The target is prophage P1 protein 11, a phage transcription regulator from Bacilli.

Target sequence: MNHSELIVNRMYEYMREQNITLNRLADLSGITASTLSNIVNRNSVPKADTLYKICIGLNISLTEFFNFPPYNEVKKD

Starting nanobody binder, numbered sequentially along the chain: QVQLVESGGGLVQAGGSLRLSCAASGSSLRFFLTGWYRQAPGKQRELVAAISGSGKIKYADSVKGRFTLSRDNAKNTVYLQMNSLKPEDTAVYYCNVQGKYEYWGQGTQVTVSS

Computed backbone of the complex, before any changes:
């Protein structure tokens, strides 16, 4: 599973919990629906500033958004 | 494409125990919100227990203290240990995995007799 897929799956976890649509999340985040659609449908990995806006729309911190594997662990060889 | 196979349902006397298993293929469960829902005849499907990618676990109030959710990442399987079963727990229990897409198992019947 690539990073785009991991981020999209996490975003949908919060969207389902809050019962909000992709269009509603775009509105709450202050980003265009096409920007969010590119992230979801075209394997576009969002930049940190876009992720911050999405997290504002989800009413969570970036730290909480990334509190899941592999982003909450460090694996050394 | 994630496939989910439930097992462990059956008929049990009130006060008894059952352990449900949900084995997944097609993707690793450790990355997903995964859990159990149940639906009794004539009722809406309700959350029983779920574990997030962060490892946080939520339980429905009606099962708290009696049911325990766990995940075995090596076997790509989630378990629901159900203790102190009541007739009210009678339902079809469904495994669920949530991400961009939502996946459901076929369901397993749990029947608790008085």
């Amino acid at each position: 599973m690539n990073h785009s897929e991991l981020i999209v799956n996490r975003m949908y976890e919060y969207m389902r919990e809050q019962n909000i649509t992709l269009n509603r999340l775009a509105d709450l985040s202050g980003i265009t629906a096409s920007t969010l659609s590119n992230i979801v449908n075209r394997n576009s990995v969002p930049k940190a500033d876009t992720l911050y806006k999405i997290c504002i729309g989800l009413n969570i911190s970036l730290t909480e958004f990334f509190n899941f594997p592999p982003y909450n662990e460090v694996k050394k060889d | 494409q994630v496939q989910l196979v439930e097992s462990g349902g059956g008929l049990v006397q009130a006060g008894g125990s059952l352990r449900l298993s949900c084995a997944a293929s097609g993707s690793s469960l450790r990355f997903f919100l995964t859990g159990w829902y149940r639906q009794a005849p004539g009722k809406q499907r309700e959350l029983v227990a779920a574990i997030s990618g962060s490892g946080k676990i939520k339980y429905a109030d009606s099962v708290k203290g009696r049911f325990t959710l766990s995940r075995d990442n090596a076997k790509n399987t989630v378990y629901l240990q159900m203790n102190s079963l009541k007739p009210e727990d009678t339902a079809v229990y469904y495994c669920n995995v949530q991400g961009k897409y939502e996946y459901w198992g076929q369901g397993t019947q749990v029947t608790v007799s008085s």

Every structure here is computed, and every statement about binding is a prediction drawn from a modeled interface, not a measurement.

## Trial 1

Q: What happens when the binder takes the replacements R30->T in CDR1 and G99->Q in CDR3?

A: Predicted affinity decreases, and the starting design remains the incumbent, the best so far. Its R30 lies against target P69 and forms a salt bridge with target E73, while its G99 backbone hydrogen-bonds to target R16. The variant cannot be placed reliably, so its contacts are unknown.

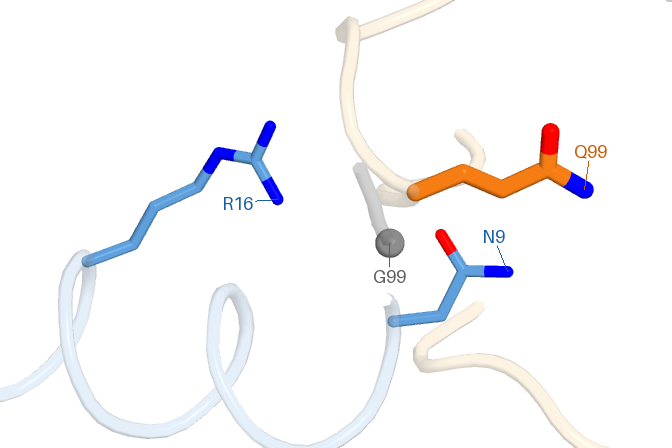
G99->Q is shown with target N9 and R16, with the old side chain gray, the new one orange and target residues blue. Here and below, any dashes link polar atoms that lie close in one sampled model; the text counts only contacts that most of the models share.

## Trial 2

Q: How do the adjacent CDR3 replacements G99->Y and K100->I fare?

A: The variant is predicted to bind worse. Binder K100 rests against target V8, Y12 and V40, hydrogen-bonds to N41 and the V40 backbone, and uses its own backbone to bond with N9 and R16. The new pose is uncertain, but losing lysine's polar tip or crowding the loop with tyrosine could each hurt.

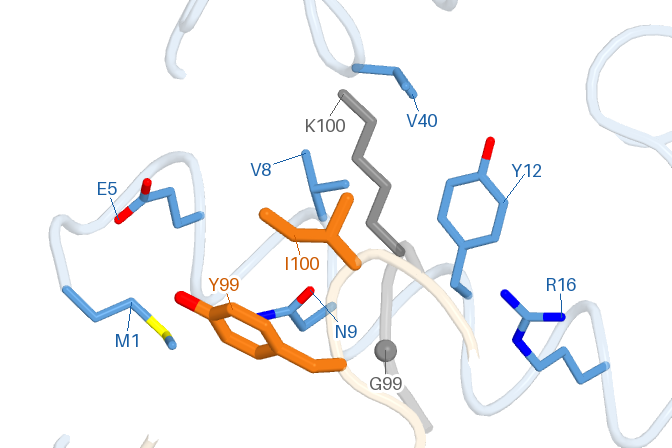
K100->I and G99->Y are laid onto the earlier design's pose, with target M1, E5, V8, N9, Y12, R16 and V40.

## Trial 3

Q: What about G53->T in CDR2 with G99->P?

A: Predicted affinity increases, and both replacements enter the incumbent. Binder G53 only grazes the target, whereas T53 hydrogen-bonds to target R10 and E13 and sits against E13 and F68. Threonine plausibly suits this mixed patch by offering both a hydroxyl and a methyl group. Binder S54 also gains a hydrogen bond to target R10.

Binder P99 meets target Y12 and E13, but the backbone bonds from binder positions 99 and 100 to target R16 disappear. Neither replacement can be credited alone.

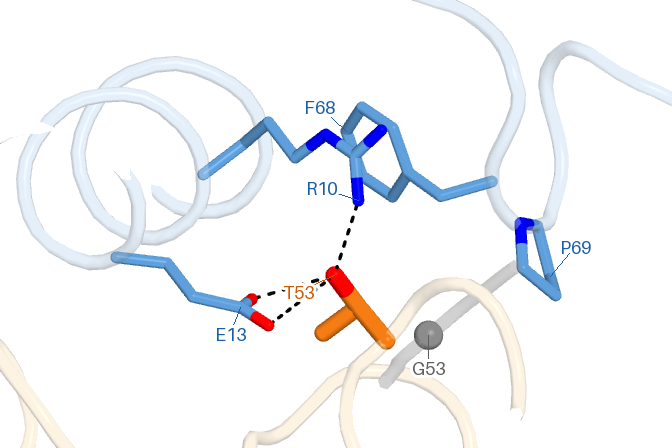
G53->T is shown with target R10, E13, F68 and P69.

## Trial 4

Q: What follows from L33->A in CDR1 together with P99->G?

A: This design is predicted to bind better and becomes the incumbent, carrying A33, T53 and G99. The small A33 settles against target E13, which leucine only brushes in the previous incumbent. G99 gives up proline's contacts with target Y12 and E13, but both backbone bonds to target R16 return, and binder Q98 leans on that arginine while losing its own hydrogen bonds. The closer fit, the restored backbone bonds or both may explain the gain.

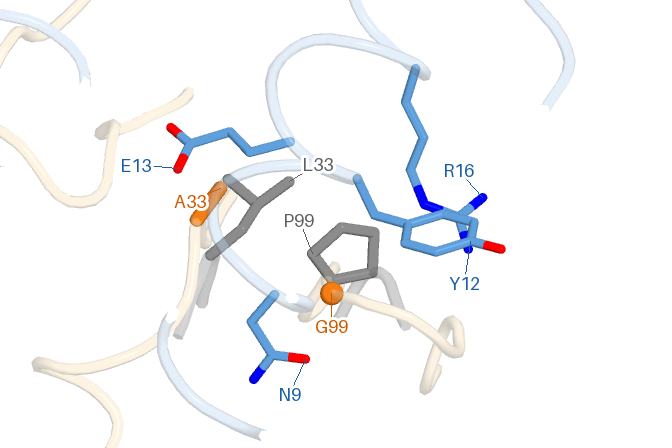
P99->G and L33->A appear with target N9, Y12, E13 and R16.

## Trial 5

Q: How does the binder respond to F31->I in CDR1 and T53->W?

A: Predicted affinity decreases sharply. In the incumbent, F31 covers the nonpolar target residues M1, L6 and P69, and T53 bonds to target R10 and E13. No dependable pose emerges for the variant. Isoleucine may cover less of the nonpolar patch, and tryptophan may be too bulky for threonine's site.

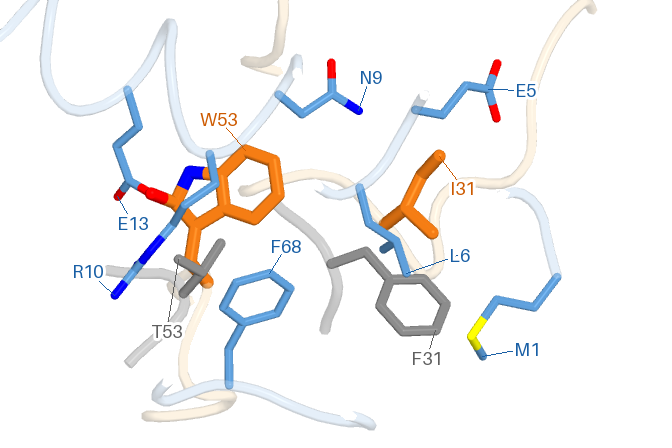
T53->W and F31->I appear with target M1, E5, L6, N9, R10, E13 and F68.

## Trial 6

Q: What do two asparagines, R30->N and K100->N, do?

A: They make the design much less likely to bind, by the model, and leave its placement unresolved. Short, neutral asparagine cannot reproduce the salt bridge from binder R30 to target E73, and probably cannot span target V8, Y12 and V40 as lysine does.

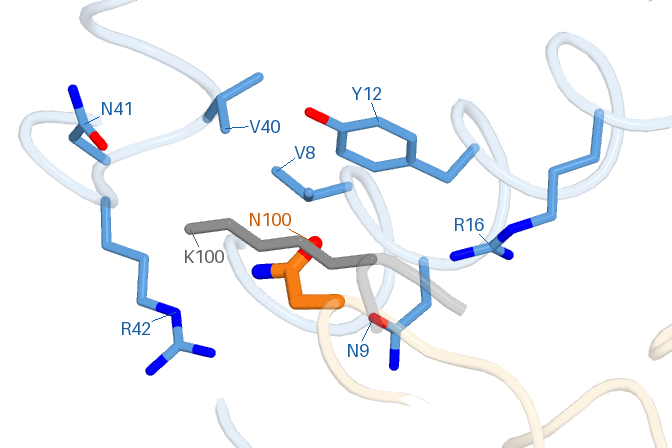
K100->N is shown with target V8, N9, Y12, R16, V40, N41 and R42.

## Trial 7

Q: What if K56->R in CDR2 accompanies G99->P?

A: The variant is predicted to bind far worse. The incumbent's K56 forms a salt bridge with target E64, and its G99 backbone bonds to target R16. The new complex is too uncertain to explain the drop. Proline is also part of the favorable pair in trial 3, so its effect may depend on its surroundings, or T53 may mask a cost there.

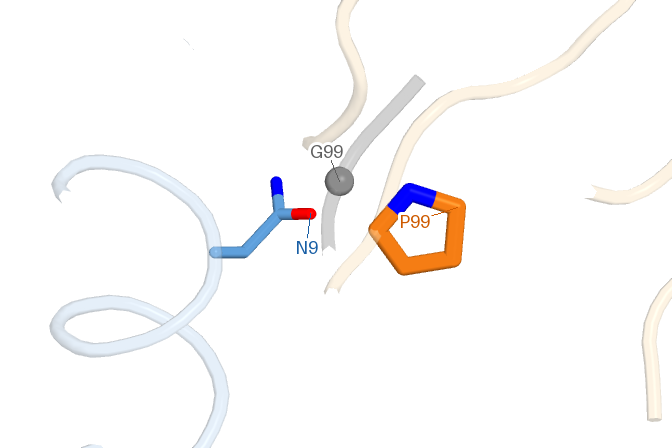
G99->P is shown with target N9.

## Trial 8

Q: How do the nonpolar replacements R30->L and S54->M fare?

A: Predicted affinity decreases greatly. L30 loses the salt bridge to target E73 and finds no lasting contact. In CDR2, M54 touches target F68 in place of serine's hydrogen bonds to target R10 and the N67 backbone. Binder F31 and F32 gain contacts with target N9 but lose P69 and M1, respectively, and binder T53 loses F68. The new contacts apparently fail to repay these losses.

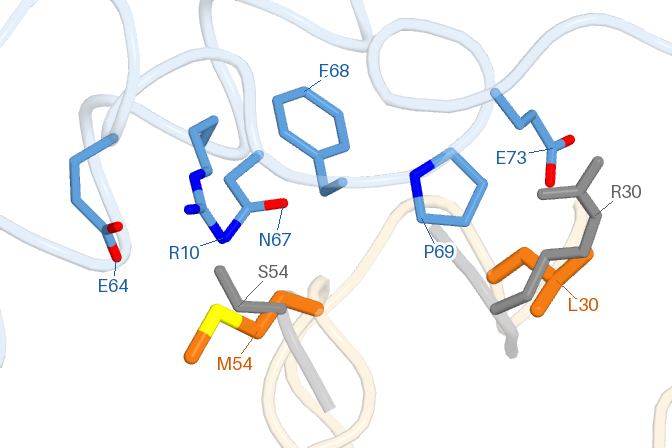
S54->M and R30->L appear with target R10, E64, N67, F68, P69 and E73.

## Trial 9

Q: What is the effect of K56->Q with Y101->V in CDR3?

A: The design is less likely to bind, by the model. Neutral Q56 loses the salt bridge to target E64 and holds no other contact. Binder position 101 only skims target R16 with either side chain, although binder Q98 stops resting on that arginine. The missing charge pair is a plausible cause, but it is not isolated.

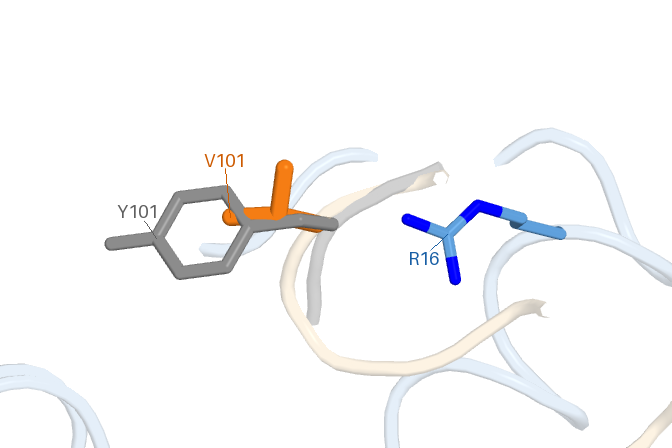
Y101->V is shown with target R16.

## Trial 10

Q: What happens with S27->V and F32->Y, both in CDR1?

A: Predicted affinity decreases. Binder position 27 has little contact before or after. Y32 leaves target M1 to lie against N9 and hydrogen-bond to E5. Meanwhile, binder F31 loses target M1, binder A33 loses target E13, and binder S54 loses its bond to target R10. One new hydrogen bond can thus come with losses across the interface.

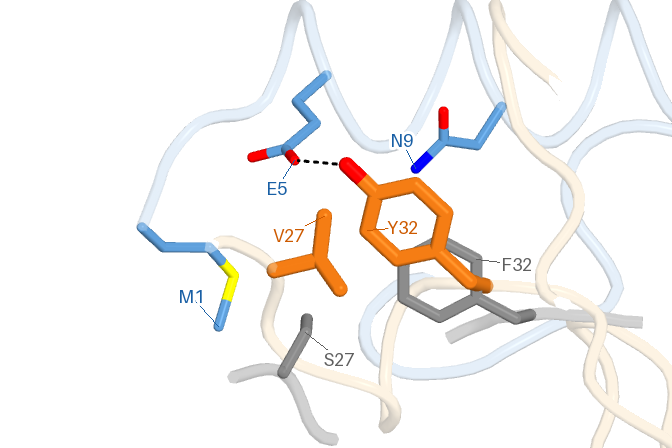
F32->Y and S27->V appear with target M1, E5 and N9.

## Trial 11

Q: How does K56->R fare alongside K100->L?

A: The pair is predicted to bind worse. R56 keeps the salt bridge with target E64 but brings its positive charge close to target R10. L100 preserves the contacts with target V8, Y12 and V40 and the backbone bonds to N9 and R16, yet loses the hydrogen bond to the V40 backbone. Charge repulsion and the missing amino group may both contribute.

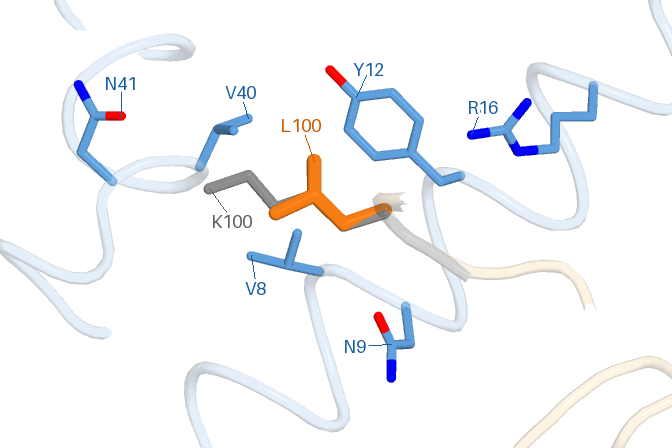
K100->L is shown with target V8, N9, Y12, R16, V40 and N41.

## Trial 12

Q: What comes of G99->Y and E102->Q in CDR3?

A: Binding becomes far less likely, by the model. Both incumbent residues engage target R16, G99 through its backbone and E102 by lying against it. The variant has no trustworthy pose, but tyrosine may crowd the loop, and glutamine removes a negative charge beside the arginine.

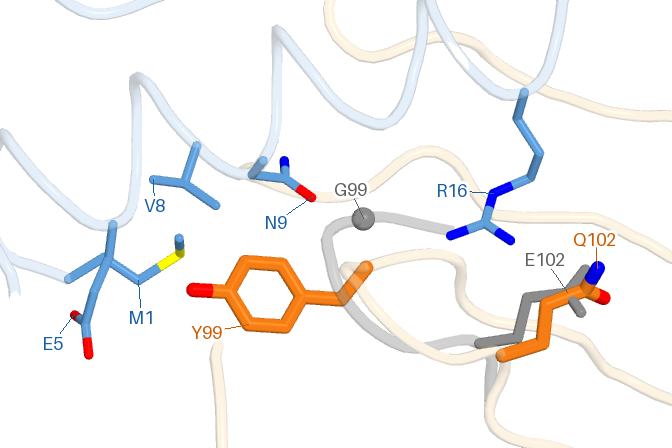
G99->Y and E102->Q appear with target M1, E5, V8, N9 and R16.

## Trial 13

Q: What about R30->W combined with S54->L?

A: Predicted affinity decreases steeply, and the model cannot position the binder with confidence. Tryptophan has no charge to pair with target E73, and leucine has no hydroxyl for target R10 or the N67 backbone. As in trial 8, both positions change together, so their shares of the loss are unknown.

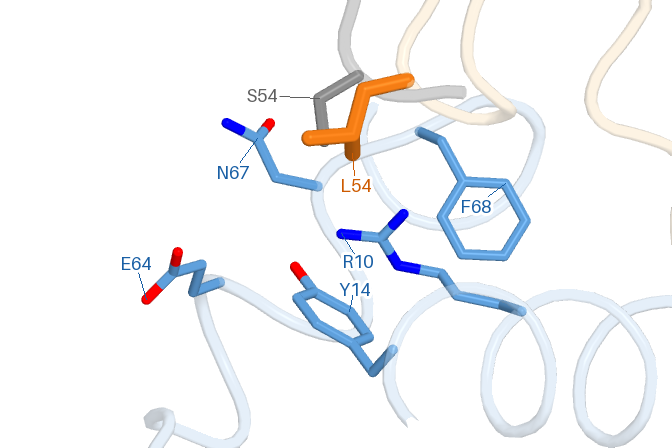
S54->L is shown with target R10, Y14, E64, N67 and F68.

## Trial 14

Q: What happens when F32->Y is paired with G99->P?

A: The design is predicted to bind much worse. Y32 trades target M1 for L6 and N9. P99 contacts target N9, Y12, E13 and R16 and keeps a backbone bond to R16, but binder K100 loses its own bond to that arginine, and binder Q98 no longer rests on it. Rigid proline may disturb its neighbors, though the tyrosine could also be responsible.

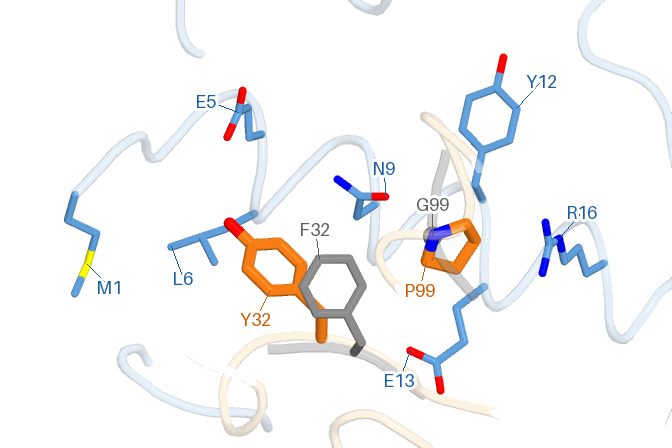
G99->P and F32->Y appear with target M1, E5, L6, N9, Y12, E13 and R16.

## Trial 15

Q: How do S54->P and Y101->M affect the design?

A: There is a large decrease in predicted affinity. P54 still touches target R10 and N67, but without serine's hydrogen bonds. Binder position 101 remains at the fringe of target R16. This suggests that position 54 needs polar bonding as well as proximity, although an effect of M101 cannot be excluded.

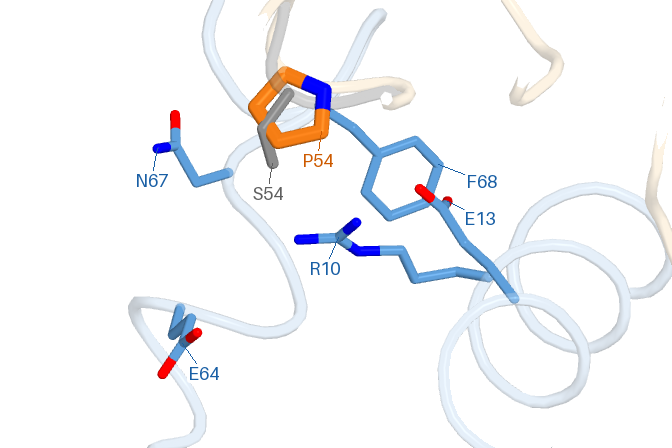
S54->P is shown with target R10, E13, E64, N67 and F68.

## Trial 16

Q: What results from S52->E in CDR2 with G99->S?

A: The variant is predicted to bind worse, so the incumbent stays. Binder S52 hardly reaches target E13, whereas E52 puts a second negative charge beside it. Binder S54 also loses its bonds to target R10 and N67. Since S99 keeps the backbone bond to target R16, repulsion around CDR2 seems the likelier explanation.

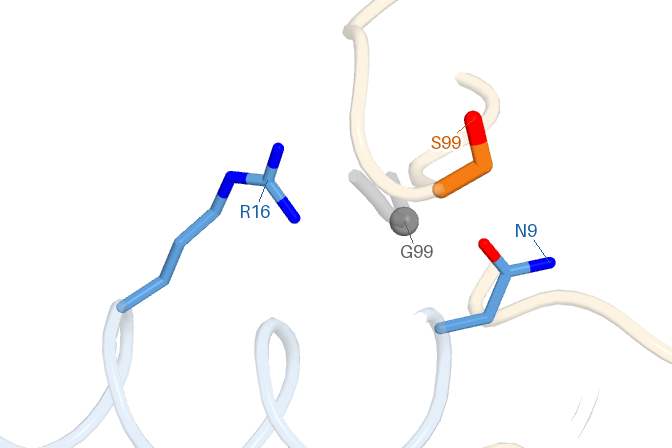
G99->S is shown with target N9 and R16.

## What this target wants

The best design is the incumbent from trial 4. It differs from the start by L33->A and G53->T and is predicted to bind far better, with moderate confidence in its modeled interface.

Final sequence: QVQLVESGGGLVQAGGSLRLSCAASGSSLRFFATGWYRQAPGKQRELVAAISTSGKIKYADSVKGRFTLSRDNAKNTVYLQMNSLKPEDTAVYYCNVQGKYEYWGQGTQVTVSS

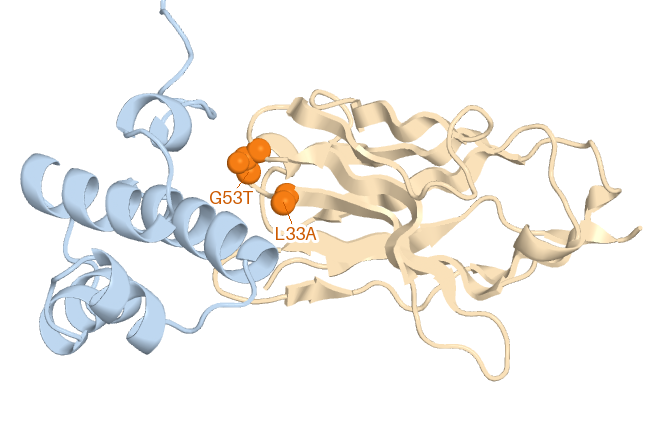
The whole final complex is shown with the target pale blue, the binder pale orange and the side chains from L33->A and G53->T as orange spheres.

In the binder's CDR2, the predictions favor small hydroxyl-bearing side chains: T53 for target R10 and E13, and S54 for target R10 and the N67 backbone. Lysine at binder position 56 pairs with target E64. In CDR1, they favor arginine at 30 opposite target E73, phenylalanines at 31 and 32 over the target's M1, L6 and P69 patch, and a small alanine at 33 beside target E13.

In CDR3, they favor glycine at 99, in a loop whose backbone bonds to target R16 while binder Q98 and E102 lie against it. Lysine at 100 supplies both a long nonpolar stem for target V8, Y12 and V40 and a polar tip for the V40 backbone.

Because every trial pairs two replacements, these preferences are inferences. With that limit, the predictions argue against removing the binder's positive charges at 30, 56 or 100, placing bulky or nonpolar side chains at 53 or 54, using tyrosine at 32, enlarging residue 99, and bringing like charges near target R10 or E13.